# Substitutions in a helical minibinder against a Timema EB domain-containing protein

Target, an EB domain-containing protein from Timema (possibly one domain of it): MAEGAQCDTDNDCSGLGNLANSECKQNLCKCRDTFVPSSNKSLCLAIPLTIQEPCEETLQCTESFGYTSFCDQSQHVCSCTANNHFANGKCVVSVTLRGACEENIQCLLYDANNQTMLECINSVCACKDGYKEENNSCVTYLVQWRIVASHRLNPLARHGFTVLLD

Starting minibinder, 71 residues: NQSILRDLVYLAQLLIRIQQIRARMRQQGGANAEQNAYRRQLIRKLQRLVRKARRKIRRKMRAYRRRLRRQ

A model of the two together, with the target as the first chain:
Amino acid sequence: MAEGAQCDTDNDCSGLGNLANSECKQNLCKCRDTFVPSSNKSLCLAIPLTIQEPCEETLQCTESFGYTSFCDQSQHVCSCTANNHFANGKCVVSVTLRGACEENIQCLLYDANNQTMLECINSVCACKDGYKEENNSCVTYLVQWRIVASHRLNPLARHGFTVLLD
Amino acid sequence: NQSILRDLVYLAQLLIRIQQIRARMRQQGGANAEQNAYRRQLIRKLQRLVRKARRKIRRKMRAYRRRLRRQ
């Protein structure tokens, strides 16, 4: 039976798949907390808590991570749409240096330790204290770092350590 | 009996998710403070659901034991 159907006992909601995922509450079949009804309301699907967890339908992802998330049907995991990234439990728009922002987590630029080099200052992504803006990026006050070779080509990991002093 | 068993399966599911989140926090070594703050918030939400489920199970157990004494 579908989510929202009449019931007297939990067994009356057996059409929603795994019986532990649903209950009869106030004479109506409902998915338990941490589950969401499928699009046709025939199943109770687990709500993923992290972007790495499996999904079957996009609404599992959007329930947790916002409307700019989706279920990648080729990999069966939640992902953020283009120009968005996962931060602080949700998919947020990716904003680069000098871009308009509302929150620090939108500002996308990381050092080699996966620490952000940007913060949202006066609604604009700007370099944090300890960095200065140079060539559309943030650099430390000290010696330039050479790029560490990587087959993944991840430049953020390579900006890390100009602090290794003279 | 069956109703209690279903609630116990759900409770176990919640506890497993809490343990999984805690394991990820230990692996990070503190380098991701913002992400770990989010993970702690999530654990608190799950712990509230655990308490709710335990209360419901206790109520069902008392009712079941009461029915057995009347027989």

The site consisted largely of target loops, approached by two binder helices. On helix 1, binder R6 and V9 rested against target L19 and A20, and binder D7 formed a salt bridge with target R32. Binder Y10 lay against target R32 and F35, while binder R17 reached target I47, L49 and E53. On helix 2, binder Y38 met target N88 and G89, binder L42 and L46 covered target L49, and binder K52 and K56 paired with target D33 and E23.

All structures were predicted, and the outcomes were calculated from them rather than measured. Each design was compared with its parent, the best design so far, and only favorable designs passed on their substitutions.

## The region where the helices join

Q35L+R39Y, early in helix 2, was computed to be favorable. Neither original residue had a steady target contact, whereas L35 grazed target F86 and Y39 lay against target T50. Larger nonpolar surfaces may suit this edge of the site, although the two contributions were not separated. Both substitutions were carried forward.

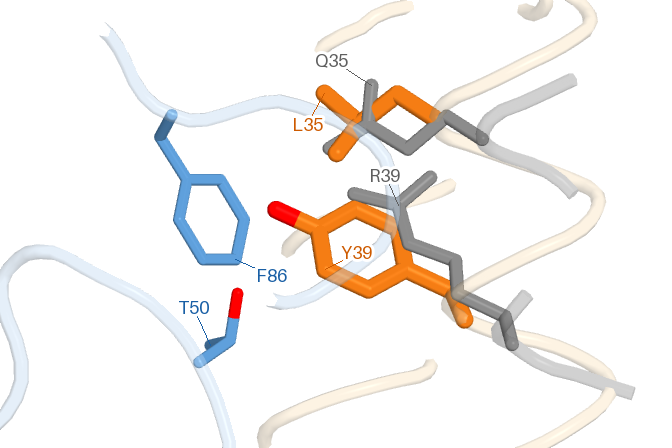
Q35L+R39Y beside target T50 and F86, with old side chains in gray, new ones in orange and target residues in blue. Dashes in these pictures mark polar contacts in a single prediction; the text follows the consensus of the predictions, so the two can differ.

R24L, in helix 1, was computed to be neutral. Arginine had rested on target T50 and hydrogen-bonded to the backbone of target I51, while leucine only brushed T50. The hydrogen bond therefore seemed dispensable, but the parent kept R24.

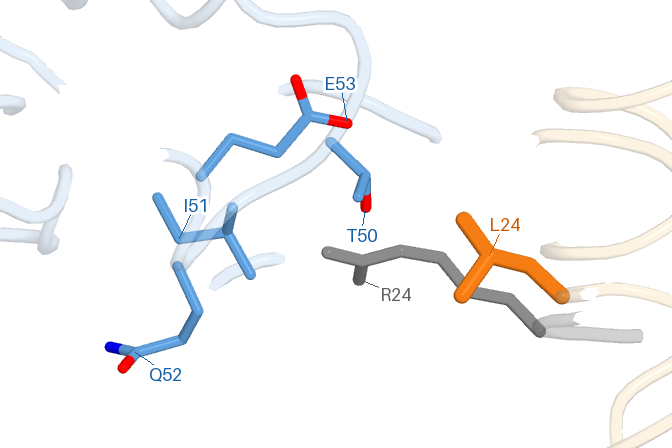
R24L with target T50, I51, Q52 and E53.

For N32S+A33L, the computed outcome was essentially unchanged. Binder loop residue 32 lost a marginal contact with target Q115, and position 33, in helix 2, had no steady partner before or after. Both apparently lay too far out to matter much.

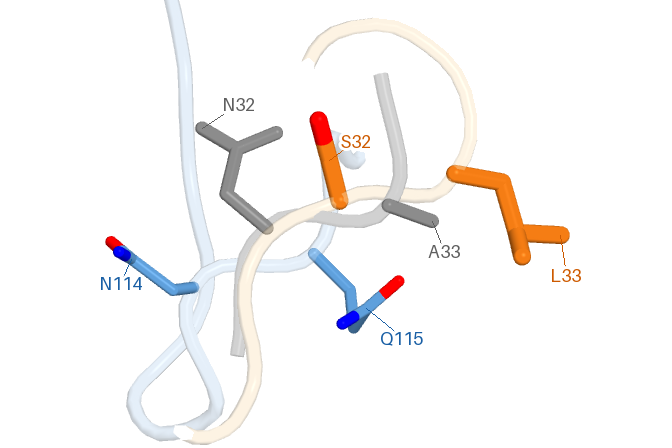
N32S+A33L near target N114 and Q115.

## The faces opposite target D10 and R32–F35

The helix 1 pair S3K+L14A was computed to be strongly unfavorable. Binder S3 had lightly touched target D10, and binder L14 target T34, and neither replacement kept a steady contact. Such small losses hardly explained the size of the effect. Alanine may have removed packing that supported the binder's shape, but the lysine could also have been responsible.

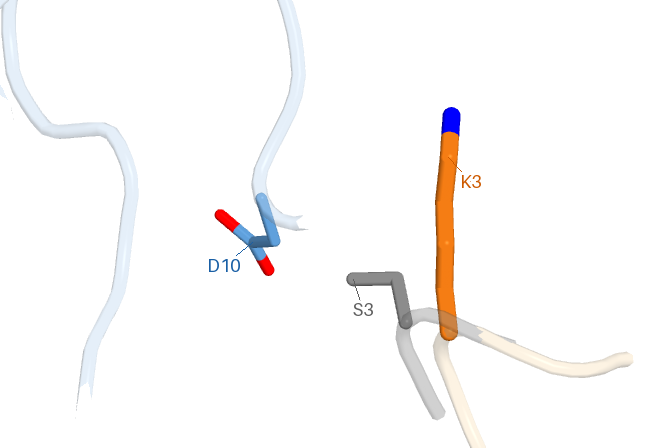
S3K with target D10.

R6K+Y10L, also in helix 1, was computed to be highly unfavorable. Binder R6 had contacted target D10, N11 and L19, with a hydrogen bond to N11. Binder Y10 had covered target R32 and F35 and hydrogen-bonded to the backbone of target D33. The altered binder could not be placed reliably. Lysine offers fewer hydrogen bonds than arginine, and leucine lacks tyrosine's ring and hydroxyl, so either loss may have mattered.

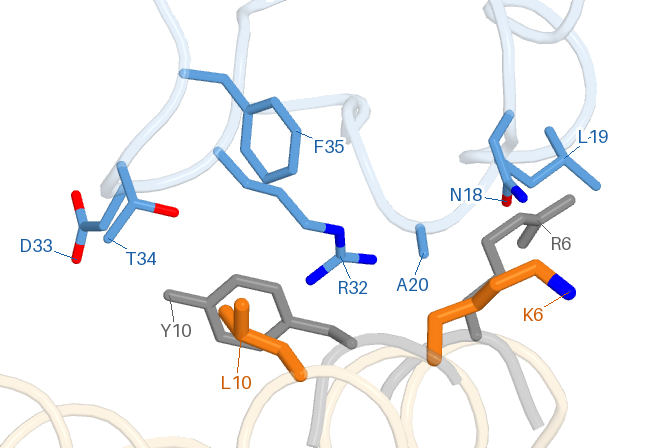
R6K+Y10L with target N18–A20 and R32–F35.

L46M, in helix 2, made no appreciable computed difference. Methionine preserved the contact with target L49 and extended to target T34, but the added reach of this flexible side chain brought no evident benefit.

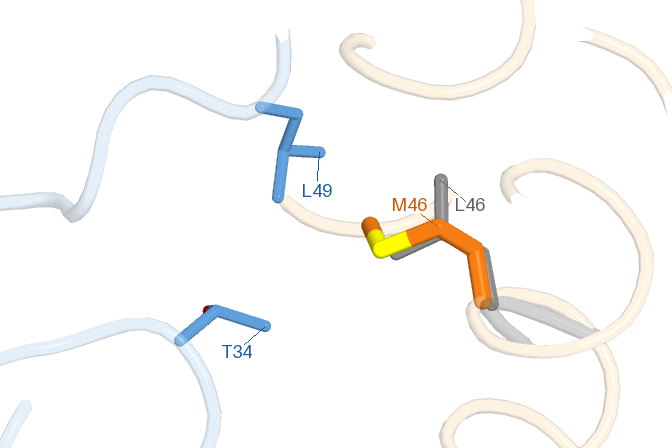
L46M with target T34 and L49.

The single substitution L14H was computed to be unfavorable. Where leucine had skimmed target T34, histidine pressed against it and formed a hydrogen bond. Elsewhere, binder K60 lost its salt bridge with target D10, and binder D7 lost its potentially repulsive approach to the same residue. A polar ring here may have shifted the helices at a cost the new bond could not repay.

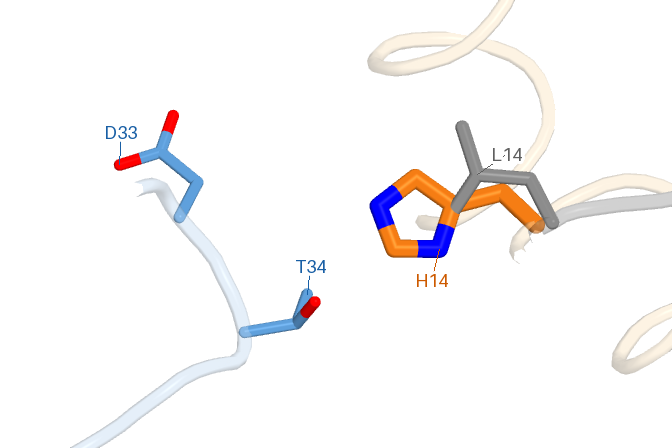
L14H beside target D33 and T34.

With L46N, the design was computed to be favorable. Asparagine gave up leucine's contact with target L49 and only grazed target T34. Meanwhile, binder R17 moved its packing from target L49 to T34, binder I21 settled on target L49, and binder Y39 left target T50. Since methionine had been neutral, the smaller polar residue may have helped by letting its neighbors rearrange. L46N joined the parent.

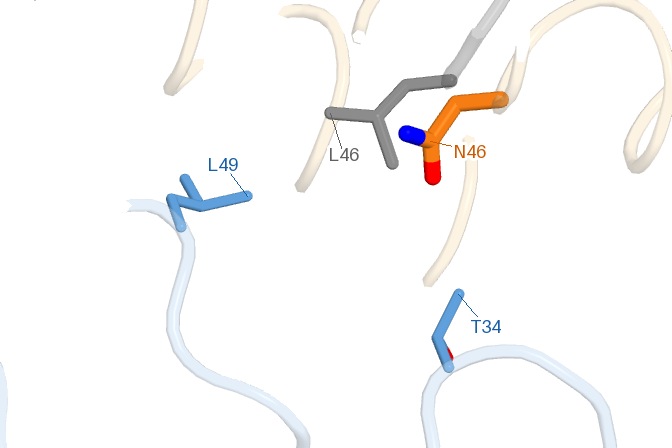
L46N with target T34 and L49.

S3R+D7Y, near the start of helix 1, was computed to be unfavorable by a wide margin. Binder S3 had lightly contacted target D10 and N11, and binder D7 had paired with target R32 despite lying near the acidic target D10. No dependable arrangement was predicted afterward. Removing the acid or crowding this end with two bulky residues could account for the result.

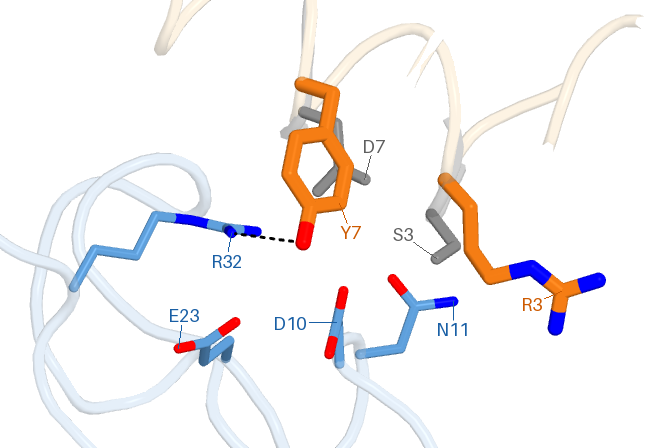
S3R+D7Y with target D10, N11, E23 and R32.

## From the target L49 and N88 loops to the central patch

Q20R+E34R, one substitution in each helix, was computed to be unfavorable. Binder Q20 had only brushed target L49, whereas R20 lay against it and formed a salt bridge with target E53. Position 34 exchanged faint contacts with target N88 and I105 for firmer packing on N88. These apparent gains did not explain the outcome, though extra positive charge may have burdened an already very basic binder.

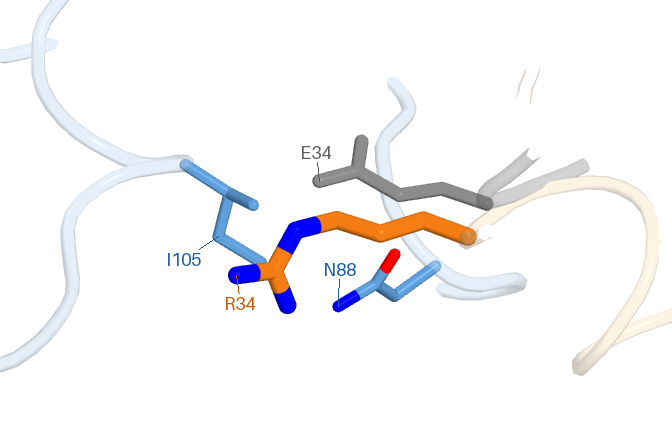
E34R near target N88 and I105.

The computed effect of I21V+Y38F was negligible. Valine maintained the contact with target L49, which binder R17 also regained. Phenylalanine lost tyrosine's hydrogen bond to the target L49 backbone, but stayed on target G89 and added target T50. Nonpolar packing appeared sufficient for this pair.

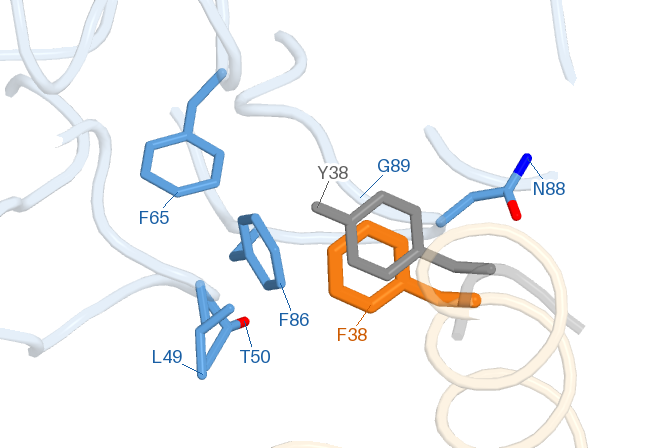
Y38F among target L49, T50, F65, F86, N88 and G89.

Binder substitutions Y10N+L49N were computed to be severely unfavorable. In the parent, Y10 had engaged target R32, F35 and the D33 backbone, while the binder's own L49 rested on target D33. With two asparagines, the binder's position became uncertain. This second large loss involving Y10 suggested that its ring was an anchor, although neither design changed it alone.

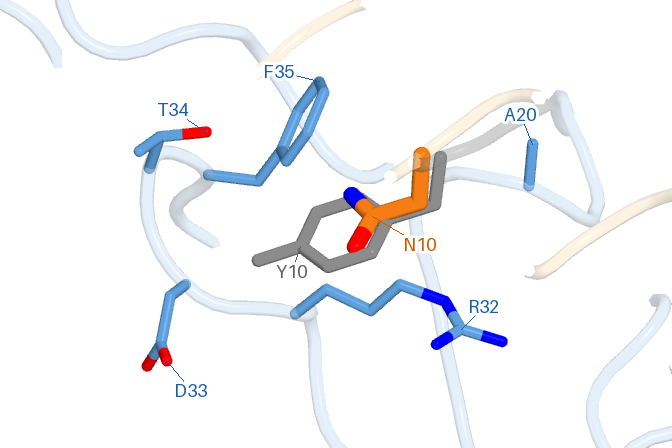
Y10N with target A20 and R32–F35.

L42I, in helix 2, was computed to be unfavorable. Both isomers contacted target L49, and binder R17 gained packing there, so the contacts offered no clear cause. Isoleucine branches closer to the backbone and may have fitted the helix less comfortably.

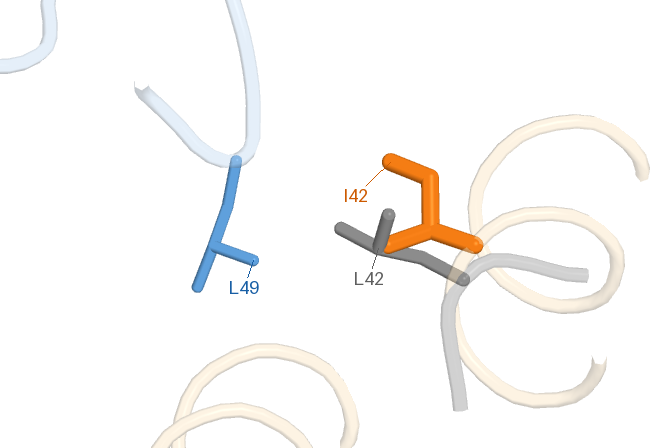
L42I beside target L49.

## Along helix 1 and the adjoining loop

For D7S+L14M, the outcome was computed to be strongly unfavorable. Serine reduced the salt bridge with target R32 to a glancing contact, while methionine packed more fully on target T34 than leucine had. Binder S3 gained a hydrogen bond to target D10, and binder K60 replaced K56 near the like-charged target R32. The lost salt bridge plausibly outweighed any relief of repulsion from target D10, but every design replacing L14 had also fared worse, leaving the cause unresolved.

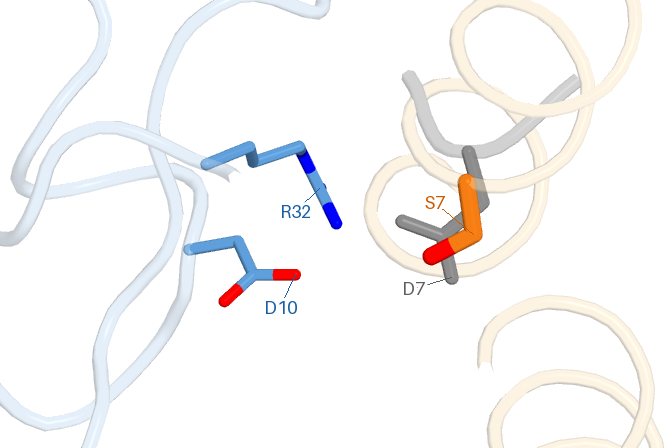
D7S with target D10 and R32.

Q13V+R24L was computed to be favorable. Valine kept glutamine's light contacts with target A20 and F35 but not N21. Leucine rested on target T50, replacing arginine's packing on target L49 and salt bridge with target E53. Elsewhere, binder Y10 gained target A20, binder R17 gained target L49, and binder S3 hydrogen-bonded to target D10. Valine may have suited its nonpolar neighbors better. The earlier neutrality of R24L pointed toward Q13V, but that test used a different parent. Both substitutions were retained.

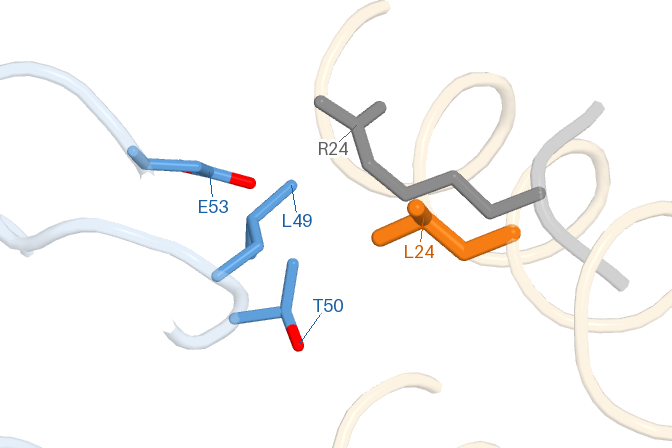
R24L with target L49, T50 and E53.

Q27E+A53T left the computed outcome about level with the parent. Neither position held a steady target contact before or after. Binder K52 lost its salt bridge with target D33, suggesting that this pairing was not essential.

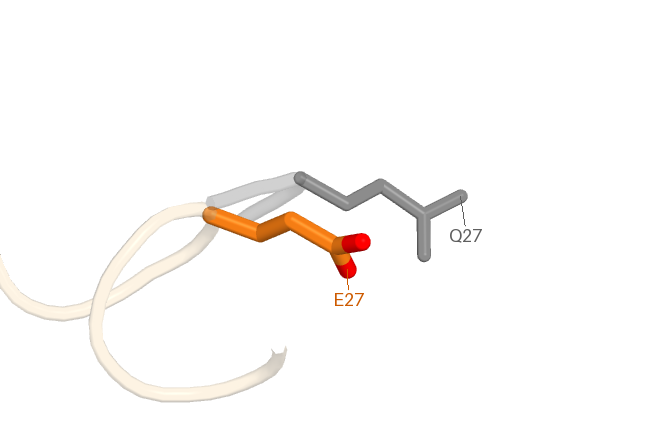
Q27E, with no target residue close enough to be drawn.

R6M+A31S was computed to be neutral. Binder R6 had hydrogen-bonded to target D10, L19 and S22, but also lay near the positive target R32. Methionine instead packed against target N11 and L19, perhaps offsetting the lost bonds through nonpolar contact and reduced repulsion. Loop position 31 remained without a steady partner, while binder N32 gained a hydrogen bond to target N88 and binder Y10 lost target A20. This tolerance made Y10L the likelier cause of the R6K+Y10L result.

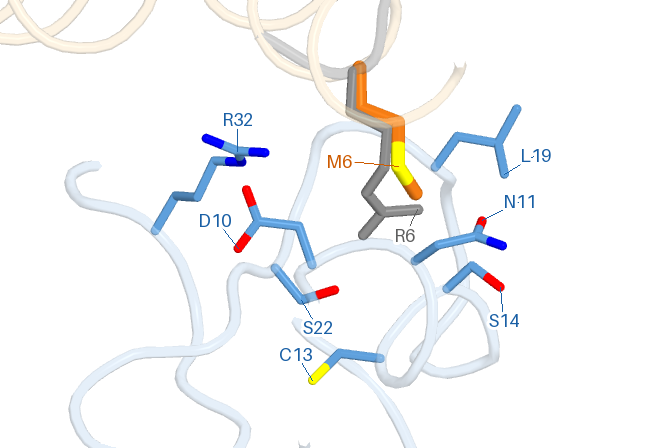
R6M among target D10, N11, L19, S22 and R32.

## The interface as a whole

The best design carried Q13V+R24L+Q35L+R39Y+L46N. It was computed to be far more favorable than the starting binder, and its interface was predicted with confidence.

Final sequence: NQSILRDLVYLAVLLIRIQQIRALMRQQGGANAELNAYYRQLIRKNQRLVRKARRKIRRKMRAYRRRLRRQ

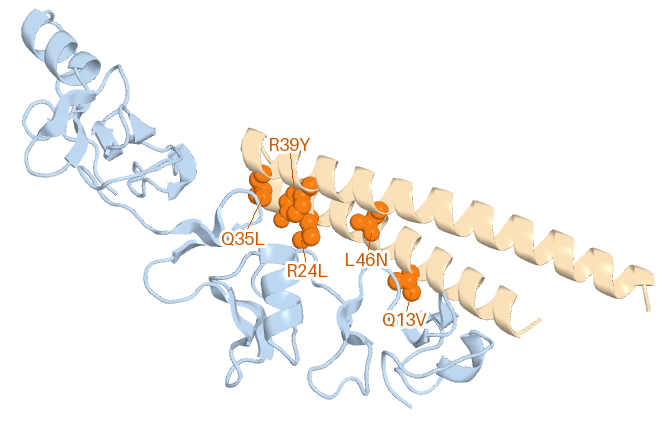
The final complex, with the target in pale blue, the binder in pale orange and side chains that differ from the start as orange spheres.

The predictions favored a binder with tyrosine at position 10 against target R32–F35, aspartate at 7 opposite target R32, and leucine at 14 beside target T34, although the evidence for the first two came from paired substitutions. Around this center, binder R17 and I21 covered target L49, and an aromatic residue at 38 met target G89. Binder L49 rested on target D33, and binder K56 and K60 paired with target E23 and D10. Among the residues tried, leucine was preferred at binder position 42 and asparagine at 46. The largely nonpolar pairs V13 with L24 and L35 with Y39 were also favored, while position 6 accepted arginine or methionine.

The predictions argued against replacing binder D7, Y10 or L14, against isoleucine at 42 and, less certainly, against long basic residues at 3 or arginines at both 20 and 34. An added hydrogen bond or salt bridge was no assurance of better predicted binding.